# Design review: a minibinder for tRNA 2-thiouridine synthesizing protein A

The target was tRNA 2-thiouridine synthesizing protein A from Corynebacterium renale.

Target sequence: MHHDGVDKQPVTPPKFHYEWLGGELSCGELLLKLKGVMEENLQPGQIIKMVTGDPGAFIDVPAWCGLTGHELMLRDGHDYYIRFLPHTKGA

Starting binder sequence: MSELVELFKEFIEYNKEYAKEEAEANGLPTSFYDELKEEYQRKLEEVADETNEALLQAALVRIFSEYSEAVYTRYEEDLEEKRRQ

Here is the predicted structure of the unmutated complex.
Amino acid sequence: MHHDGVDKQPVTPPKFHYEWLGGELSCGELLLKLKGVMEENLQPGQIIKMVTGDPGAFIDVPAWCGLTGHELMLRDGHDYYIRFLPHTKGA
Amino acid sequence: MSELVELFKEFIEYNKEYAKEEAEANGLPTSFYDELKEEYQRKLEEVADETNEALLQAALVRIFSEYSEAVYTRYEEDLEEKRRQ
């Protein structure tokens, strides 16, 4: 179902290796900091759970994943599960 | 031109495309996002001459955040308007 209501069953989120609370940071700052957090705390292929209250994240996070090559595994409300895939550029 | 400036210009391109996809999926207008992208890419270019890298990064982050807010604000307004009609 889509965004008009919440009538889906609880989703079992992916296992994650690190949780990061982005708070109310704006997406420009949030995503630059997220890059650093991933590089400092994850191995390639591991998953971060990022929590953000920024209302623009539902567009900005997928766009950022497309730009960087990281994989958005799941969005569950304010929770974004992102697989760290450094150096996945198509060359 | 700094690699960071080009990164933020590309980020706006990706953001615009995702915003248009979301708007189209909900039957909302899409042309606003093209106009907004052009406006904000010009703003990024206006600060591109800054030679202090920390000041440049701060300016680019601020410009992108303003862009992001303009995008989601318009999307939410259009969605709310459609739901009333």
């Amino acid at each position: 179902m889509h965004h008009d209501g919440v009538d889906k069953q609880p989703v079992t989120p992916p296992k994650f290796h690190y949780e990061w609370l982005g708070g109310e940071l704006s997406c420009g700052e949030l995503l630059l900091k997220l890059k650093g957090v991933m590089e400092e705390n994850l191995q390639p292929g591991q998953i971060i759970k990022m929590v953000t209250g920024d209302p623009g994240a539902f567009i900005d996070v997928p766009a950022w994943c497309g730009l960087t090559g990281h994989e958005l595994m799941l969005r569950d409300g304010h929770d974004y599960y992102i697989r760290f895939l450094p150096h996945t550029k198509g060359a | 031109m700094s690699e960071l400036v080009e990164l933020f210009k590309e980020f706006i391109e990706y953001n615009k495309e995702y915003a248009k996809e979301e708007a189209e999926a909900n039957g909302l207008p899409t042309s606003f996002y093209d106009e907004l992208k052009e406006e904000y890419q010009r703003k990024l270019e206006e600060v591109a001459d800054e030679t202090n890298e920390a000041l440049l990064q701060a300016a680019l982050v601020r410009i992108f955040s303003e862009y992001s807010e303009a995008v989601y604000t318009r999307y939410e307004e259009d969605l709310e308007e459609k739901r009333r009609q």

All structures and outcomes described here were computational predictions, and none was confirmed by experiment.

## Trial 1: Positions 18 and 72

Editing binder tyrosine 18 to glutamate and tyrosine 72 to threonine made predicted binding stronger than in the starting design. In the binder's first helix, Tyr18 had rested against target Ile59 and Pro62, whereas Glu18 met Pro62 and Ala63. In the third helix, Thr72 kept the contacts with target Pro55 and Gly56 but gave up Phe58, which binder Glu22 now reached. Smaller side chains may have fitted better, though neither edit was tested alone. This design became the reference, the basis for further edits and comparisons.

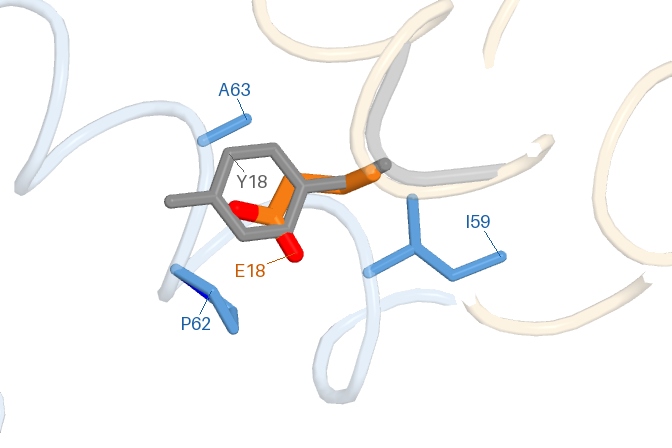
Tyrosine 18 to glutamate, with the old side chain in gray, the new one in orange, and target Ile59, Pro62 and Ala63 in blue. Each close-up shows one of several predicted models, with close polar atoms joined by dashes; only those that persist from model to model count as bonds in the text.

## Trial 2: Position 14

Changing binder tyrosine 14 to alanine was computed to be unfavorable. From the first helix, the tyrosine had covered target Ala63, Gly66 and Leu67 and hydrogen bonded to Lys89. Alanine reached only Ala63, suggesting that a methyl group was too small to cover this face of the target helix. The reference kept Tyr14.

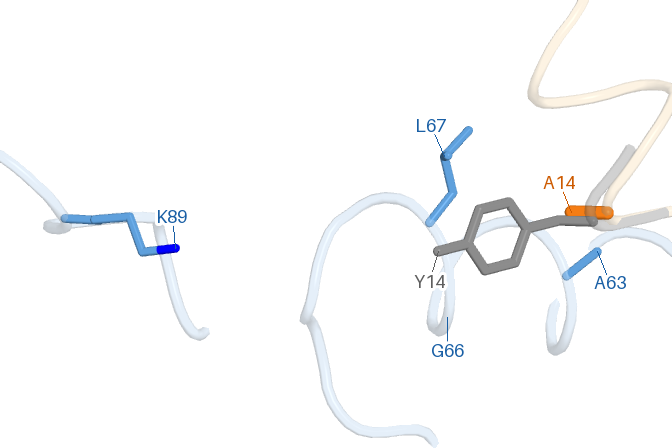
Tyrosine 14 to alanine, beside target Ala63, Gly66, Leu67 and Lys89.

## Trial 3: Position 11

The edit of binder phenylalanine 11 to leucine left computed binding about the same. Leucine, in the first helix, lost target Leu31 but still met Ala63, Trp64 and Leu67, while binder Ser65 gained a hydrogen bond to the backbone of target Gly28. An aliphatic side chain appeared adequate for this hydrophobic patch, but the reference was unchanged.

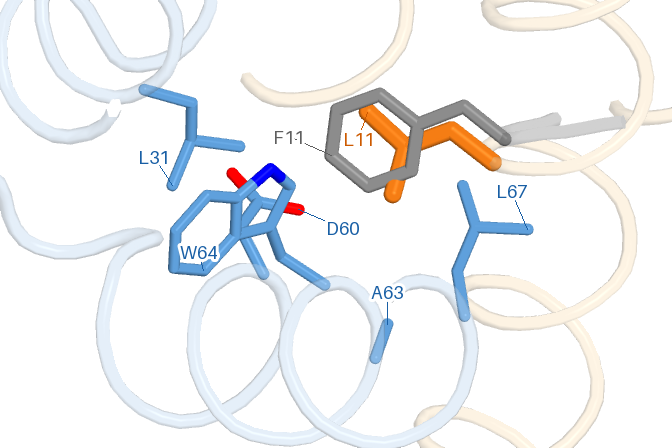
Phenylalanine 11 to leucine, among target Leu31, Asp60, Ala63, Trp64 and Leu67.

## Trial 4: Position 7

Shortening binder leucine 7 to valine made no appreciable difference to the ranking. Leu7, in the first helix, had leaned on target Leu67, which valine only grazed. That contact probably contributed little, and the edit was not kept.

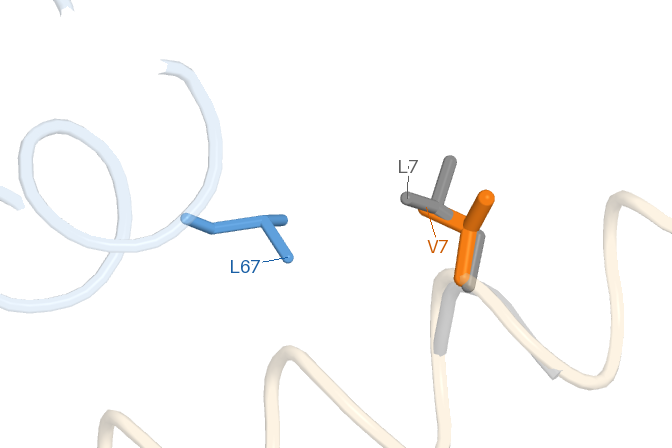
Leucine 7 to valine, next to target Leu67.

## Trial 5: Position 65

With the edit of binder serine 65 to aspartate, computed binding went up. Ser65, in the third helix, had hydrogen bonded to Ser26 in a target loop. Aspartate preserved that bond and also reached the backbone of Gly28, near the start of a target helix. Backbone amides there often lack partners, so a longer hydrogen bond acceptor plausibly suited the site. Asp65 entered the reference.

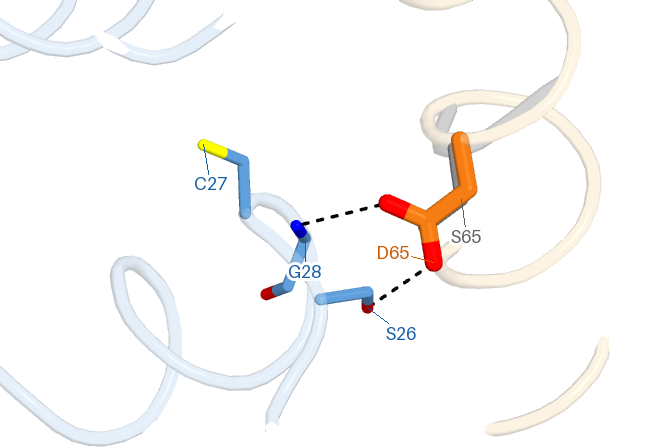
Serine 65 to aspartate, with target Ser26, Cys27 and Gly28.

## Trial 6: Position 15

Changing binder asparagine 15 to histidine was computed to be roughly neutral. Both side chains hydrogen bonded from the first helix to target Asp60, and the histidine ring also lay against Ile59, Asp60 and Ala63. The shared bond may have mattered more than the added surface. Asn15 stayed.

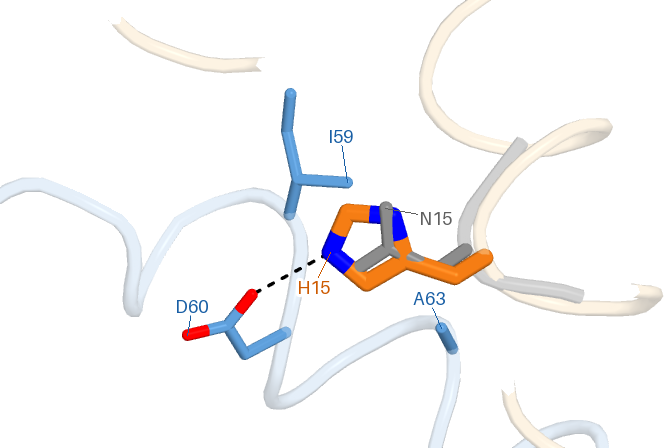
Asparagine 15 to histidine, near target Ile59, Asp60 and Ala63.

## Trial 7: Position 65

The edit of binder aspartate 65 to leucine was predicted to impair binding. Leucine still touched target Ser26, but the hydrogen bonds to that residue and the Gly28 backbone were gone. Because leucine resembles aspartate in shape but has no polar side-chain atoms, the result pointed to a need for hydrogen bonding here. Asp65 was retained.

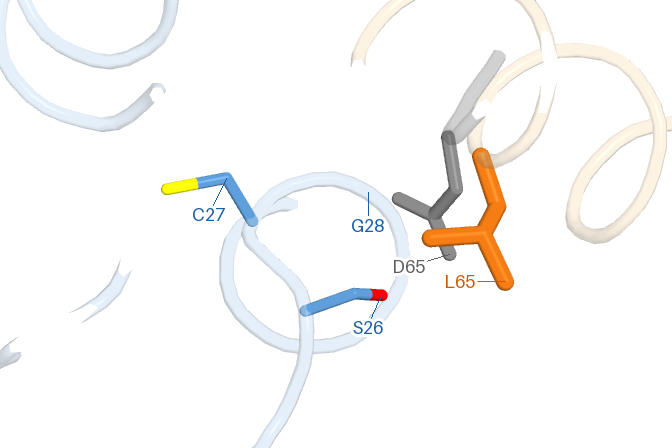
Aspartate 65 to leucine, beside target Ser26, Cys27 and Gly28.

## Trial 8: Position 19

Changing binder alanine 19 to phenylalanine made predicted binding far weaker. Both residues contacted target Ile59, but their neighbors in the first helix shifted. Binder Glu18 lost target Pro62, binder Glu22 moved from target Phe58 to Ile59, and binder Phe11 picked up target Asp60. The ring probably crowded a close approach between the proteins and disturbed the surrounding fit. The reference kept Ala19.

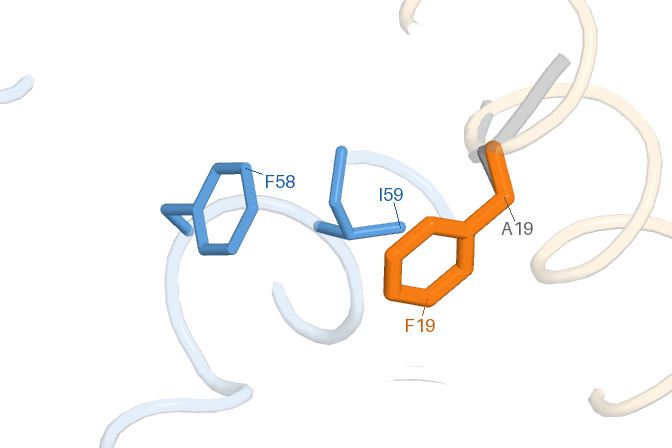
Alanine 19 to phenylalanine, with target Phe58 and Ile59.

## Trial 9: Position 11

After the edit of binder phenylalanine 11 to tyrosine, the design ranked about level with the reference. The ring maintained its contacts with target Leu31, Ala63, Trp64 and Leu67, and the tyrosine added a hydrogen bond to the Asp60 backbone. That bond may only have repaid the cost of taking a hydroxyl out of water. The edit was set aside.

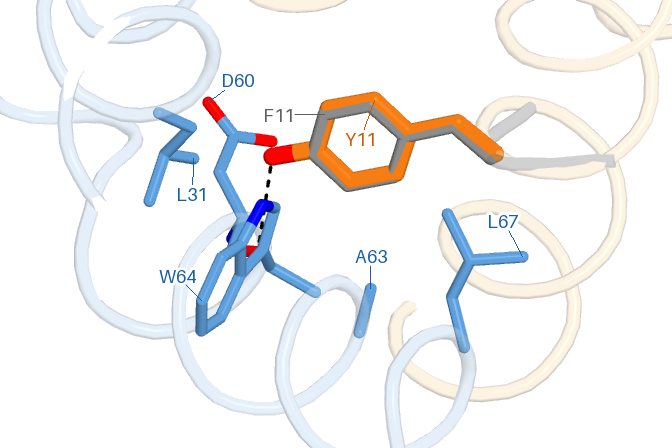
Phenylalanine 11 to tyrosine, among target Leu31, Asp60, Ala63, Trp64 and Leu67.

## Trial 10: Positions 10, 11 and 22

Together, binder glutamate 10 to arginine, phenylalanine 11 to leucine and glutamate 22 to leucine were predicted to improve binding. All lay in the first helix. Arg10 met target Leu67 as glutamate had, and Leu11 again gave up target Leu31 while holding Ala63, Trp64 and Leu67. Leu22 extended the contact with target Phe58 to include Ile59, from which binder Ala19 eased away.

Leu11 alone had been neutral in an earlier reference, so the gain more likely involved the other edits. Leu22 offered a hydrophobic partner to hydrophobic residues, but its effect could not be separated from the charge reversal at position 10. All three edits were carried forward.

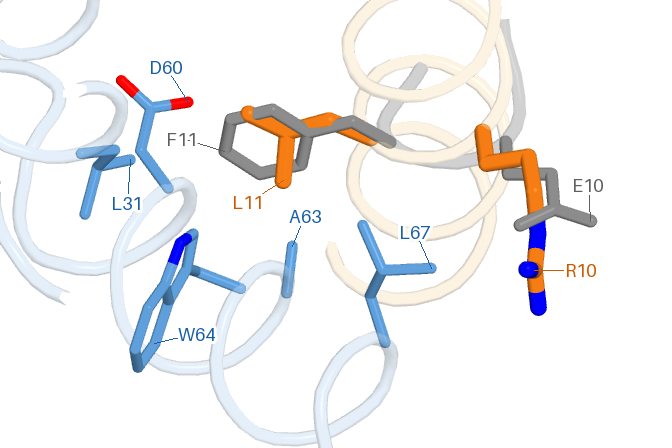
Phenylalanine 11 to leucine and glutamate 10 to arginine, with target Leu31, Asp60, Ala63, Trp64 and Leu67.

## Trial 11: Positions 14 and 18

Editing binder tyrosine 14 to tryptophan and glutamate 18 to lysine left predicted binding essentially unchanged. Trp14 covered target Ala63, Gly66 and Leu67 as tyrosine had, Lys18 stayed against target Pro62 and Ala63, and binder Ala19 regained target Ile59. Unless opposing effects canceled, position 14 accepted another aromatic ring and position 18 either charge. Neither edit was adopted.

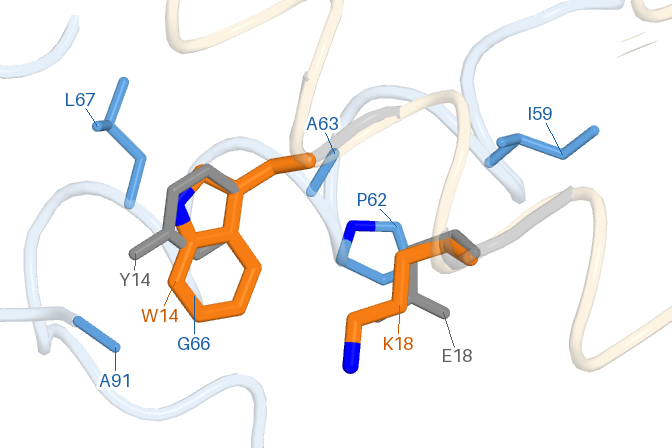
Tyrosine 14 to tryptophan and glutamate 18 to lysine, with target Ile59, Pro62, Ala63, Gly66, Leu67 and Ala91.

## Trial 12: Position 71

Trimming binder valine 71 to alanine had no clear effect on computed binding. Valine, in the third helix, had only brushed target Ile59. Alanine made no consistent contact with the target, while binder Ala19 settled against Ile59. Position 71 appeared peripheral, and Val71 remained.

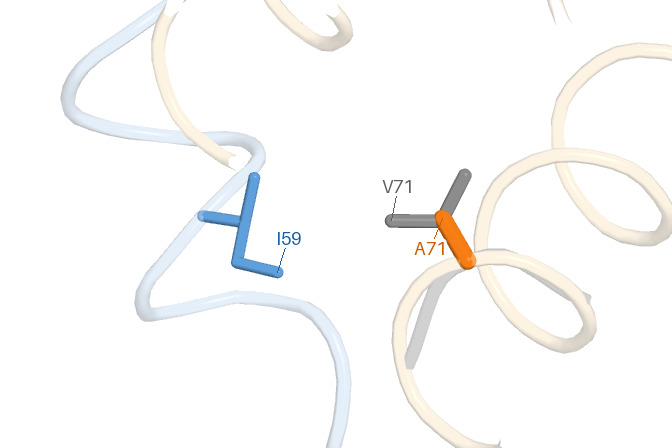
Valine 71 to alanine, near target Ile59.

## Trial 13: Position 4

The edit of binder leucine 4 to phenylalanine ranked about the same as the reference. Either side chain, near the start of the first helix, rested on target Leu32. The larger ring found no new partner, which may explain the lack of change. Leu4 was kept.

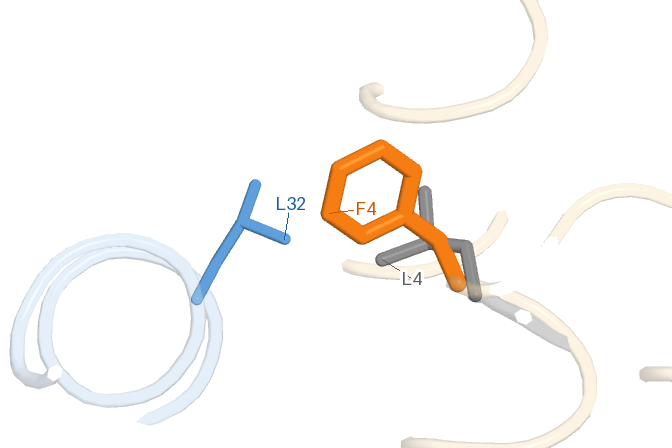
Leucine 4 to phenylalanine, beside target Leu32.

## Trial 14: Position 65

On changing binder aspartate 65 to asparagine, predicted binding held roughly steady. The neutral amide reproduced the hydrogen bonds to target Ser26 and the Gly28 backbone. Alongside the serine and leucine results, this suggested that reach and hydrogen bonding mattered more than negative charge. The reference retained Asp65.

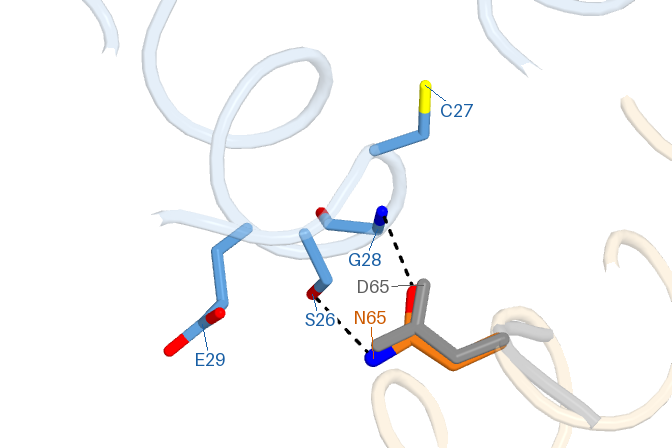
Aspartate 65 to asparagine, with target Ser26, Cys27, Gly28 and Glu29.

## Trial 15: Positions 19 and 75

The design combining binder alanine 19 to tyrosine and tyrosine 75 to histidine ranked lower than the reference. Tyr19 pressed on target Ile59, which alanine had scarcely reached. In the third helix, Tyr75 had lain against target Phe58, whereas His75 found no lasting partner.

The first helix's contacts also rearranged. Binder Leu7 gained target Leu67, and binder Asn15 and Glu18 gained target Ile59. Meanwhile binder Tyr14 lost target Gly66, and Glu18 left target Pro62 and Ala63. Crowding at position 19 would agree with trial 8, but the lost Phe58 contact could also have contributed. Both edits were dropped.

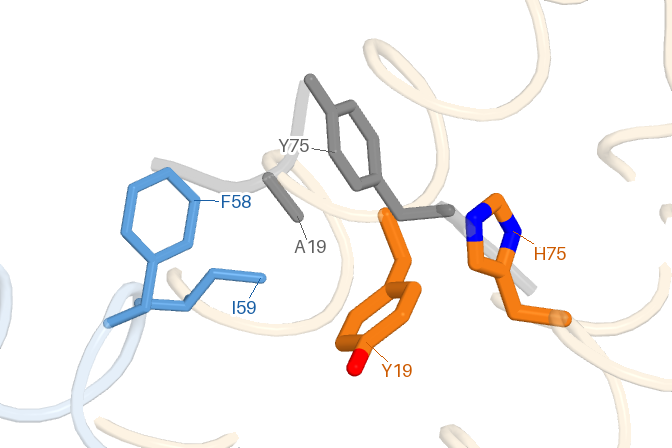
Alanine 19 to tyrosine and tyrosine 75 to histidine, with target Phe58 and Ile59.

## Trial 16: Position 14

With the edit of binder tyrosine 14 to proline, computed binding went down. Like alanine, proline kept target Ala63 but lost Gly66 and Leu67, and a new contact between binder Phe64 and target Leu31 did not compensate. Reduced coverage was the likely common cause, and proline may also have strained the helix. Tyr14 stayed.

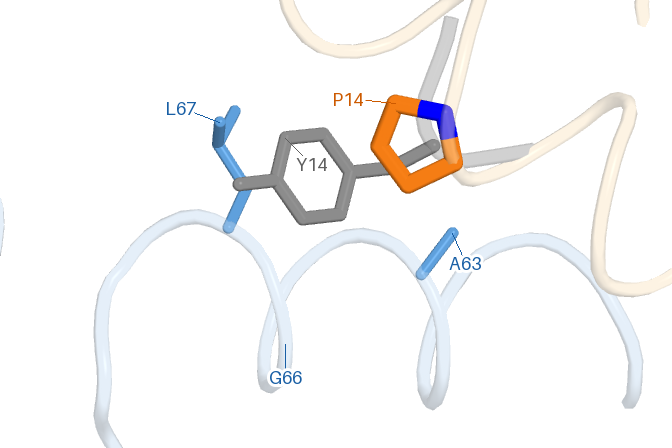
Tyrosine 14 to proline, beside target Ala63, Gly66 and Leu67.

## Trial 17: Position 64

Changing binder phenylalanine 64 to methionine was computed to be unfavorable. From the third helix, the ring had spanned target Gly28 and Asp60, whereas methionine touched only Gly28. A broad, rigid ring seemed better able to bridge these target helices than a flexible chain. Phe64 was retained.

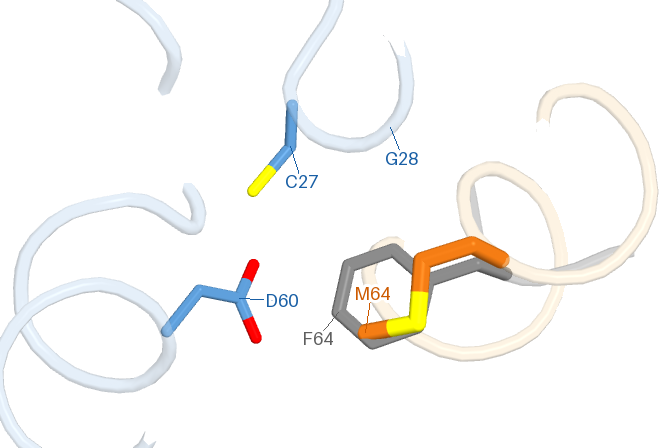
Phenylalanine 64 to methionine, with target Cys27, Gly28 and Asp60.

## The final design and what the target favored

The best design was the reference established in trial 10, which ranked far higher than the start and had a confidently predicted interface. It carried Glu18 and Thr72 from trial 1, Asp65 from trial 5, and Arg10, Leu11 and Leu22 from trial 10.

Final binder sequence: MSELVELFKRLIEYNKEEAKELAEANGLPTSFYDELKEEYQRKLEEVADETNEALLQAALVRIFDEYSEAVTTRYEEDLEEKRRQ

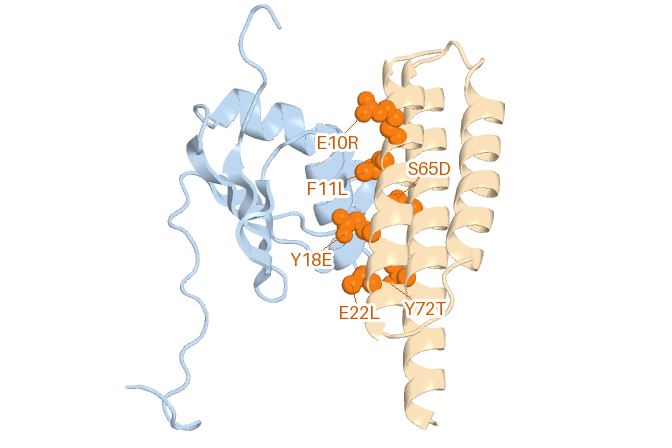
The whole final complex, with the target in pale blue, the binder in pale orange, and side chains that differ from the start as orange spheres.

On the binder's first helix, the predictions favored an aromatic residue at position 14 to cover target Ala63, Gly66 and Leu67. Position 11 accepted leucine, phenylalanine or tyrosine against the hydrophobic patch around target Trp64. Alanine was preferred at position 19, close to target Ile59. Binder Leu22, beside target Phe58 and Ile59, belonged to a favorable combination, as did binder Arg10, Glu18 and Thr72, but none was tested alone.

On the third helix, the predictions favored phenylalanine at position 64 between target Gly28 and Asp60, and aspartate or asparagine at position 65 to hydrogen bond with target Ser26 and the Gly28 backbone. Binder Asn15 and Ser68 supplied polar partners for target Asp60, and binder Tyr75 met target Phe58. Binder Phe8 and Gln57 lay against target Leu32, and binder Val61 against target Gly28 and Glu29, although these three and Ser68 were never varied.

Edits at binder positions 4, 7 and 71 made little predicted difference, and added contacts alone did not ensure a higher rank. The predictions argued against a bulky ring at position 19 above all, and also against alanine or proline at 14, methionine at 64, and a nonpolar side chain such as leucine at 65.